Biochemist: The target is a bacterial DUF995 domain-containing protein: MALSLEDLHVEDGDEVAVEHIPTALTAASLAYDDGATQRFESGGDTTYVEHGRPTRGEWYLDDDGRFWSFWPPSYRACYDLRWIVKDGKVVGLSFIEVGRQSRFDGRYQ

The starting minibinder is: MKKEKKEKAKELFRYFYENLPLSKLQKRIFESALEALEEGEEEEYDEVIDFFKEYILEYYELLQ

A model of the two together, with the target as the first chain:
Amino acid sequence: MALSLEDLHVEDGDEVAVEHIPTALTAASLAYDDGATQRFESGGDTTYVEHGRPTRGEWYLDDDGRFWSFWPPSYRACYDLRWIVKDGKVVGLSFIEVGRQSRFDGRYQ
Amino acid sequence: MKKEKKEKAKELFRYFYENLPLSKLQKRIFESALEALEEGEEEEYDEVIDFFKEYILEYYELLQ
């Protein structure tokens, strides 16, 4: 039986443990504060939608368990993932880009 | 010849980067591709060119 997000006991801002990353990413589409959305698929595909335009990419975990996205032809980005918790419930993910330190908060739809 | 083509390609794509209505993600993708052209990665050259061609064609179709 696969664990659901509702079985997790995490606090807001907690790091997403490596074993939970695929479940966290694929649980539902995410909506970002700027109106963009993103869907992650278990096969390693992802689709990012801005202003109605889809951009297709890939996601994966490296050998050290870090989360990456790849956007052809050459753009790769690595993120730290943290839970967003509200009223005791997991409601989304915070993506913190390694290097640039850009932060993107996505809420499950 | 190869170097001259790369410089012309960079100039053209920088022009489109500055003038196309790019989203945040698209800007990151363009920036990475321009860096790849600048750093001389031979195996990425054709892929980068194809990427820019697709964007130019899409933008051209919007001008119909």

All structures and binding outcomes here are predicted, not measured.

In the first step, do L20M, E44K, F51W and L62S lose or gain affinity?

Structural biologist: They gain predicted affinity, making this the parent sequence. In binder helix 3, Trp51 keeps phenylalanine's packing against target Pro73 and adds a hydrogen bond to the neighbouring Pro72 backbone. That may outweigh a lost salt bridge to target Arg53, though no edit is isolated.

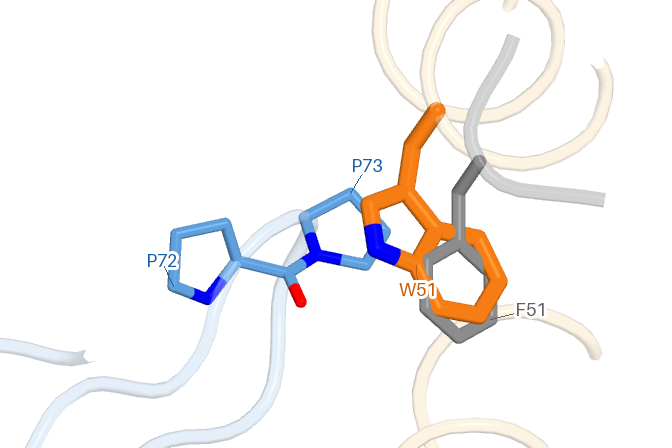
F51W beside target Pro72 and Pro73, with the old side chain gray, the new orange and target residues blue. The close-ups each come from a single predicted structure, whose polar contacts are dashed; the discussion ignores those that don't recur across predictions.

Biochemist: Is S23T with V48I an upgrade or a downgrade?

Structural biologist: A predicted upgrade, and both stay. The binder's loop residue 23 still hydrogen-bonds to target Glu50 and, with an extra methyl, now also touches Arg53. Binder Ile48 rests on target Pro73, like valine.

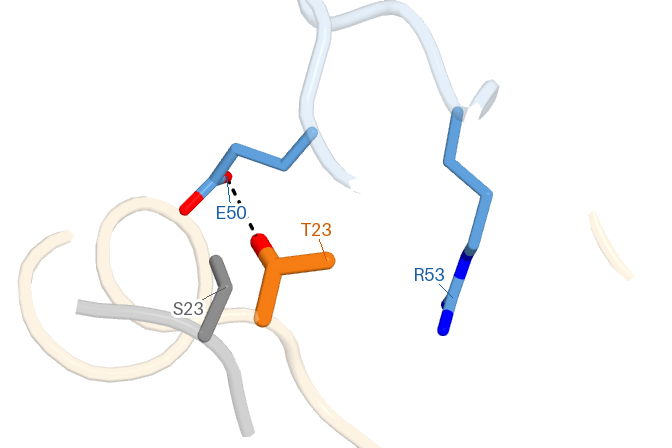
S23T with target Glu50 and Arg53.

Biochemist: Is binding worse or better with F16M, P21G, Q26K and R28D?

Structural biologist: Better in the model, so all carry forward. The pose shifts, and binder residue 26 trades a hydrogen bond to target Arg53 for one to Thr55, plus a Glu50 salt bridge. Binder residue 28 escapes the like charge of target Arg100 and bonds to Ser102, but now faces Glu97 as another acid instead of pairing with it. Credit can't be divided.

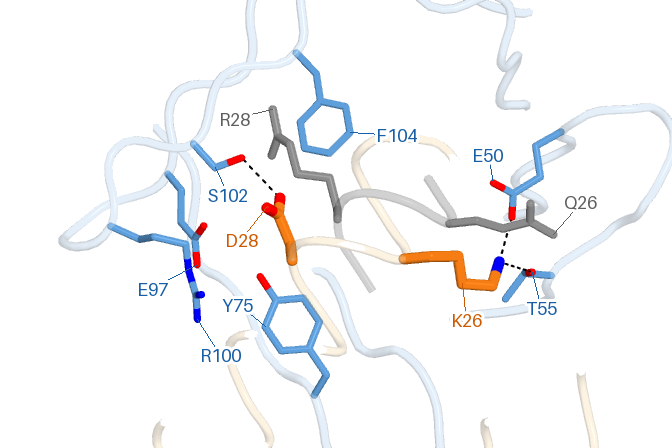
R28D and Q26K near target Glu50, Thr55, Glu97 and Ser102, with the old binder laid onto the new pose.

Biochemist: With L25H, K26L, I29F and I48T, is binding tightened or loosened?

Structural biologist: Greatly loosened, by prediction, so the parent sequence stands. No reliable pose emerges. Plausibly, the binder misses Leu25's packing against target Tyr48 and Trp71, and the salt bridge to target Glu50.

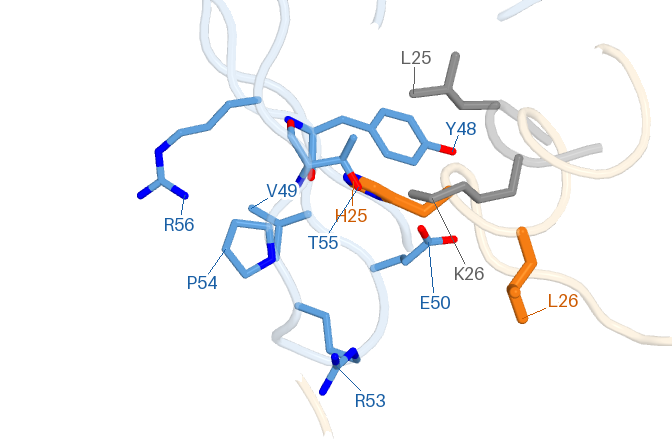
L25H and K26L overlaid on the earlier pose, near target Tyr48, Glu50 and Thr55.

Biochemist: Would S32Y be preferred over the parent sequence?

Structural biologist: Yes, it is predicted to bind better and is kept. Like serine, binder Tyr32 touches target Tyr75, but the longer side chain also hydrogen-bonds to the target's Ser74 backbone, which probably helps.

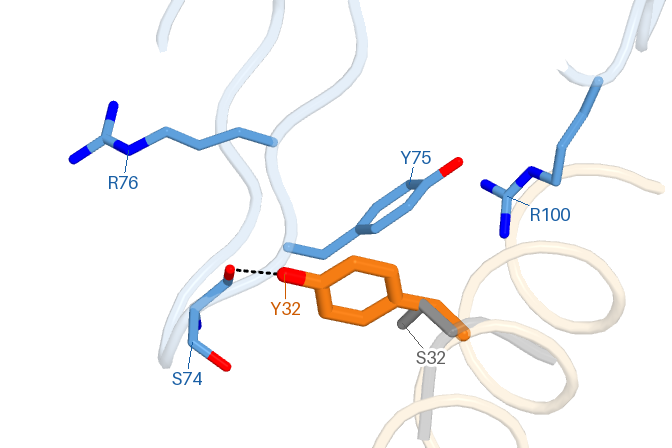
S32Y with target Ser74 and Tyr75.

Biochemist: Is binding enhanced by Y17N with I29M?

Structural biologist: No, predicted binding is essentially unaltered, and the pair is dropped. Binder Met29 retains isoleucine's contact with target Tyr75 but loses Trp71. Binder residue 17 makes no lasting contact either way.

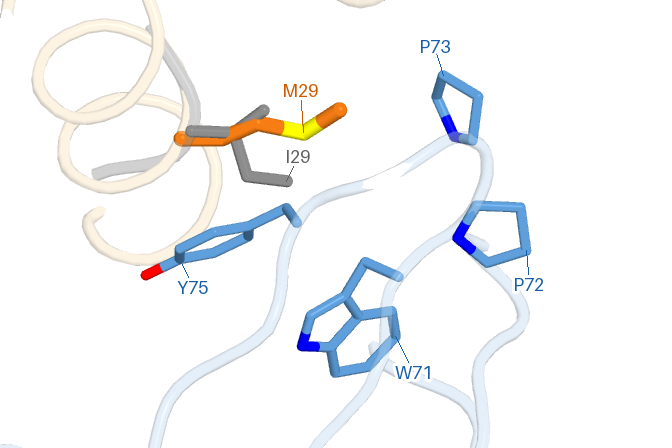
I29M with target Trp71 and Tyr75.

Biochemist: Do F13Y, Y17N and E54Q lose or gain affinity?

Structural biologist: They gain computed affinity and join the parent sequence. None of these positions consistently touches the target before or after, so the contacts don't explain it.

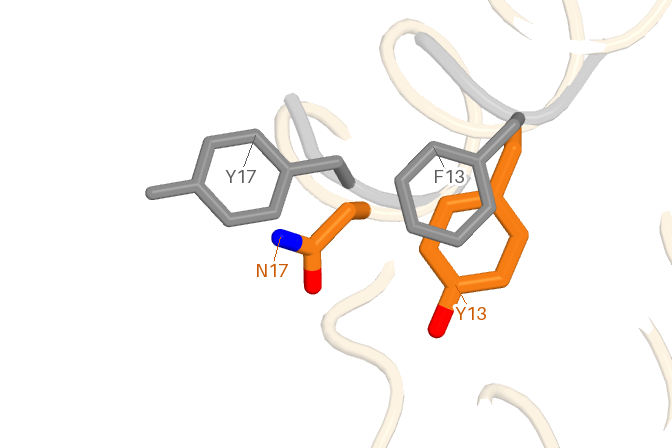
F13Y and Y17N, with no target residue close enough to draw.

Biochemist: Is I48T with I56G an upgrade or a downgrade?

Structural biologist: Neither; a predicted sideways move, not adopted. Binder Thr48 only grazes target Pro73, where isoleucine packs, while binder Tyr32 gains contact with target Ser74, perhaps compensating.

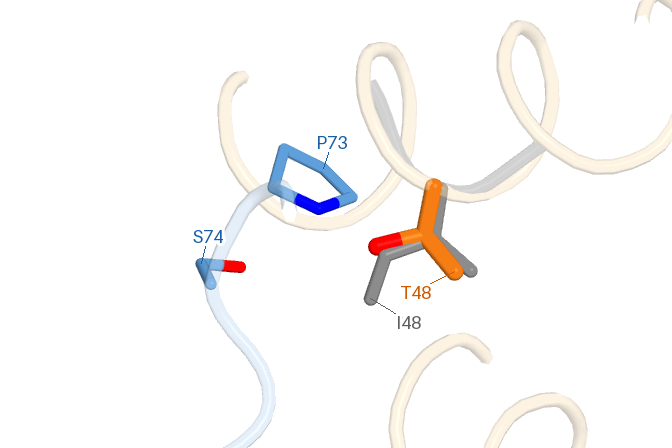
I48T with target Pro73 and Ser74.

Biochemist: Is binding worse or better with G21H, T23Y and K24H?

Structural biologist: Far worse in the prediction, so they are discarded. The binder can't be placed reliably. In the parent sequence, Thr23 bonds to target Tyr48 and Glu50, and binder Lys24 lies along target Ser102 to Phe104. Bulky rings may not fit there.

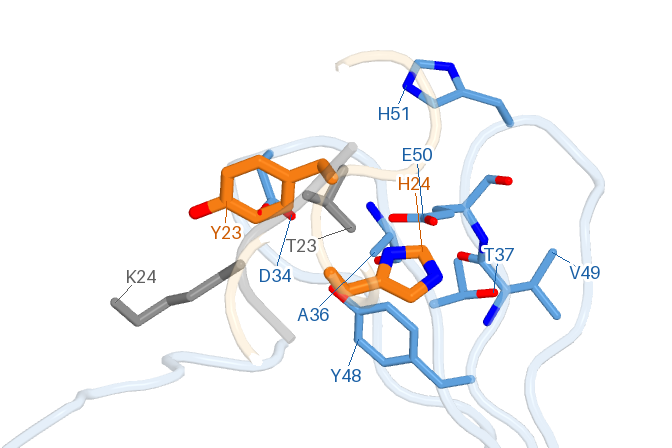
K24H and T23Y overlaid on the earlier pose, near target Asp34, Tyr48 and Glu50.

Biochemist: Does K26H tighten or loosen binding?

Structural biologist: Loosens it, by the look of the model, so lysine stays. Histidine still hydrogen-bonds to target Thr55 and contacts Glu50, but the salt bridge disappears. As histidine is mostly neutral, the charge seems to matter.

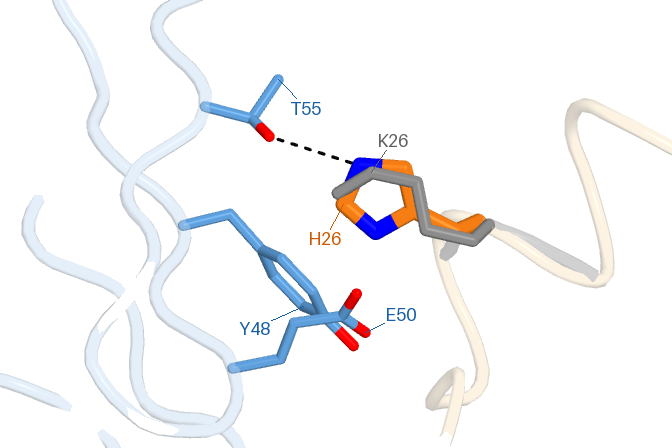
K26H with target Tyr48, Glu50 and Thr55.

Biochemist: Would T23S be preferred?

Structural biologist: No, the parent sequence is predicted to bind far better and remains. Serine keeps the bonds to target Glu50 but loses the Tyr48 hydrogen bond and the packing against Asp34 and Ala36. Threonine's methyl probably both fills space and orients its hydroxyl.

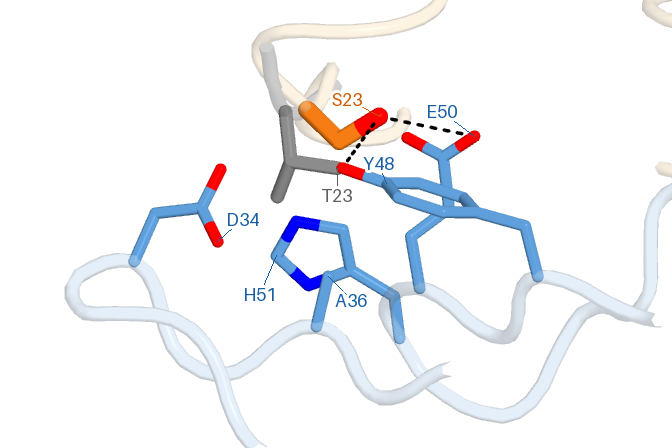
T23S with target Asp34, Ala36, Tyr48 and Glu50.

Biochemist: Do K24R, K44S, I48V and Y59R enhance binding?

Structural biologist: No, modelled binding is sharply diminished, and none is kept. Binder Arg24 retains target Asp34 and Phe104 but loses lysine's contacts with Ser102 and Arg103. Binder Arg59 brings positive charge beside target Arg53. Either could contribute.

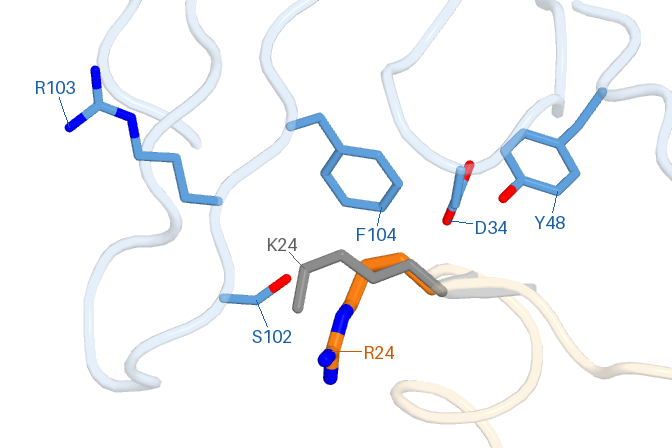
K24R with target Asp34, Ser102, Arg103 and Phe104.

Biochemist: Do L22K, L25V and E47R lose or gain affinity?

Structural biologist: They lose much predicted affinity and are set aside. There is no trustworthy pose, but valine may be too short to replace binder Leu25 against target Tyr48, Trp71 and Phe104. Binder Lys22 might also repel target Arg53.

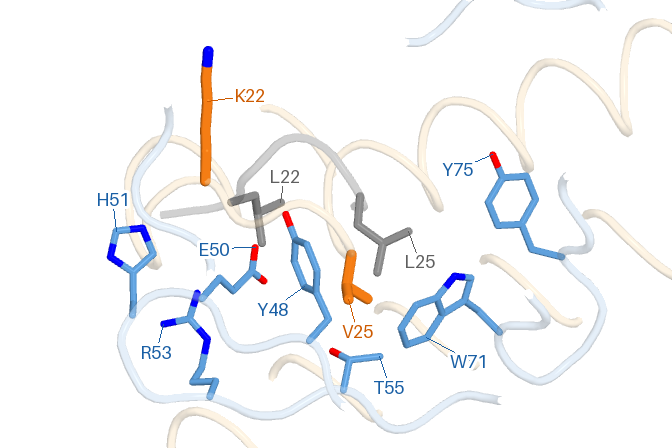
L25V and L22K overlaid on the earlier pose, near target Tyr48, Arg53 and Trp71.

Biochemist: Is the step with N17E, K44A, W51F and Y55F an upgrade or a downgrade?

Structural biologist: A predicted downgrade, so the parent sequence holds. Lacking the hydroxyl, binder Phe55 loses hydrogen bonds to target Glu50 and Arg53. Binder Phe51 keeps target Pro73 but no longer reaches Thr55. Both losses may count.

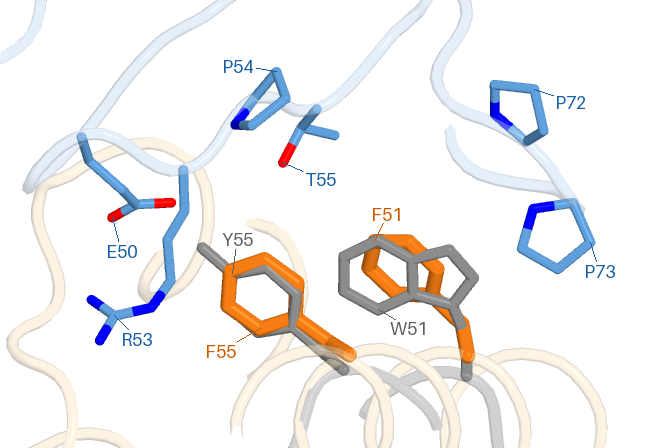
Y55F and W51F with target Glu50, Arg53, Thr55 and Pro73.

Biochemist: Is binding worse or better with L25Y?

Structural biologist: Much worse as computed, so leucine stays. No dependable pose forms, suggesting that the space among target Tyr48, Trp71 and Phe104 accepts leucine but not a larger, more polar ring.

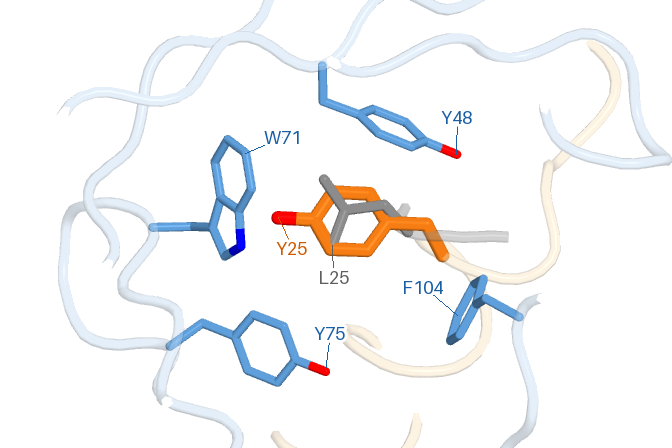
L25Y overlaid on the earlier pose, near target Tyr48, Trp71 and Phe104.

Biochemist: With T23F, K26Q and Y32Q, is binding tightened or loosened?

Structural biologist: Greatly loosened, the model suggests, and they are rejected. The binder's placement becomes uncertain. Losing both its Thr23 hydroxyl and its Lys26 charge probably undermines the grip on target Glu50.

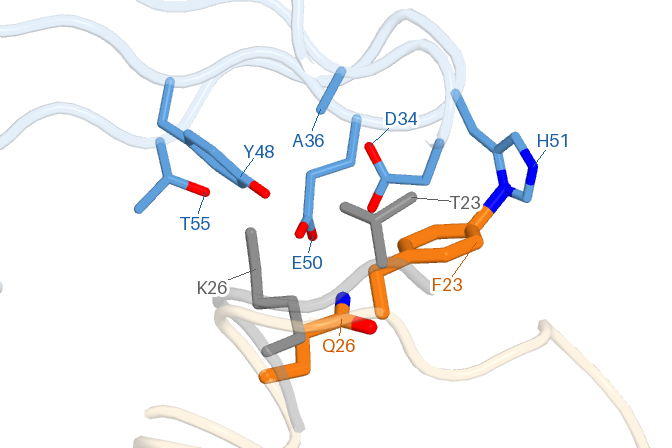
T23F and K26Q overlaid on the earlier pose, near target Tyr48, Glu50 and Thr55.

Biochemist: Which design is best overall?

Structural biologist: The one from step seven, which inherits steps one, two, three and five and is predicted to bind far better than the start: MKKEKKEKAKELYRYMNENMGLTKLKKDIFEYALEALEEGEEEKYDEIIDWFKQYILEYYESLQ

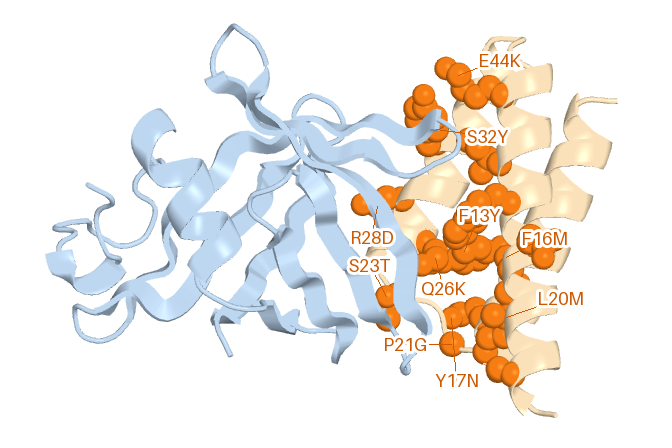
The final complex, with the target pale blue, the binder pale orange and side chains that differ from the start as orange spheres.

Biochemist: What does this target want from a binder?

Structural biologist: The predictions favor a close fit from the binder's loop into helix 2. That means a small, branched hydroxyl at 23 for target Tyr48 and Glu50, leucine at 25 among the target's aromatic rings, and positive charge at 26 for target Glu50. They also favor tyrosine at 32, reaching the target's Ser74 backbone.

Grouped edits give less certain support to binder Lys24 along target Ser102 to Phe104, binder Trp51 against target Pro73, and binder Tyr55 bonding to target Glu50 and Arg53. The binder's Ile29 and Ile48 add packing but seem more tolerant.

On the binder, the predictions argue against serine at 23, tyrosine at 25 and histidine at 26, and more tentatively against rings at 23, other replacements for Leu25, and added positive charge near target Arg53.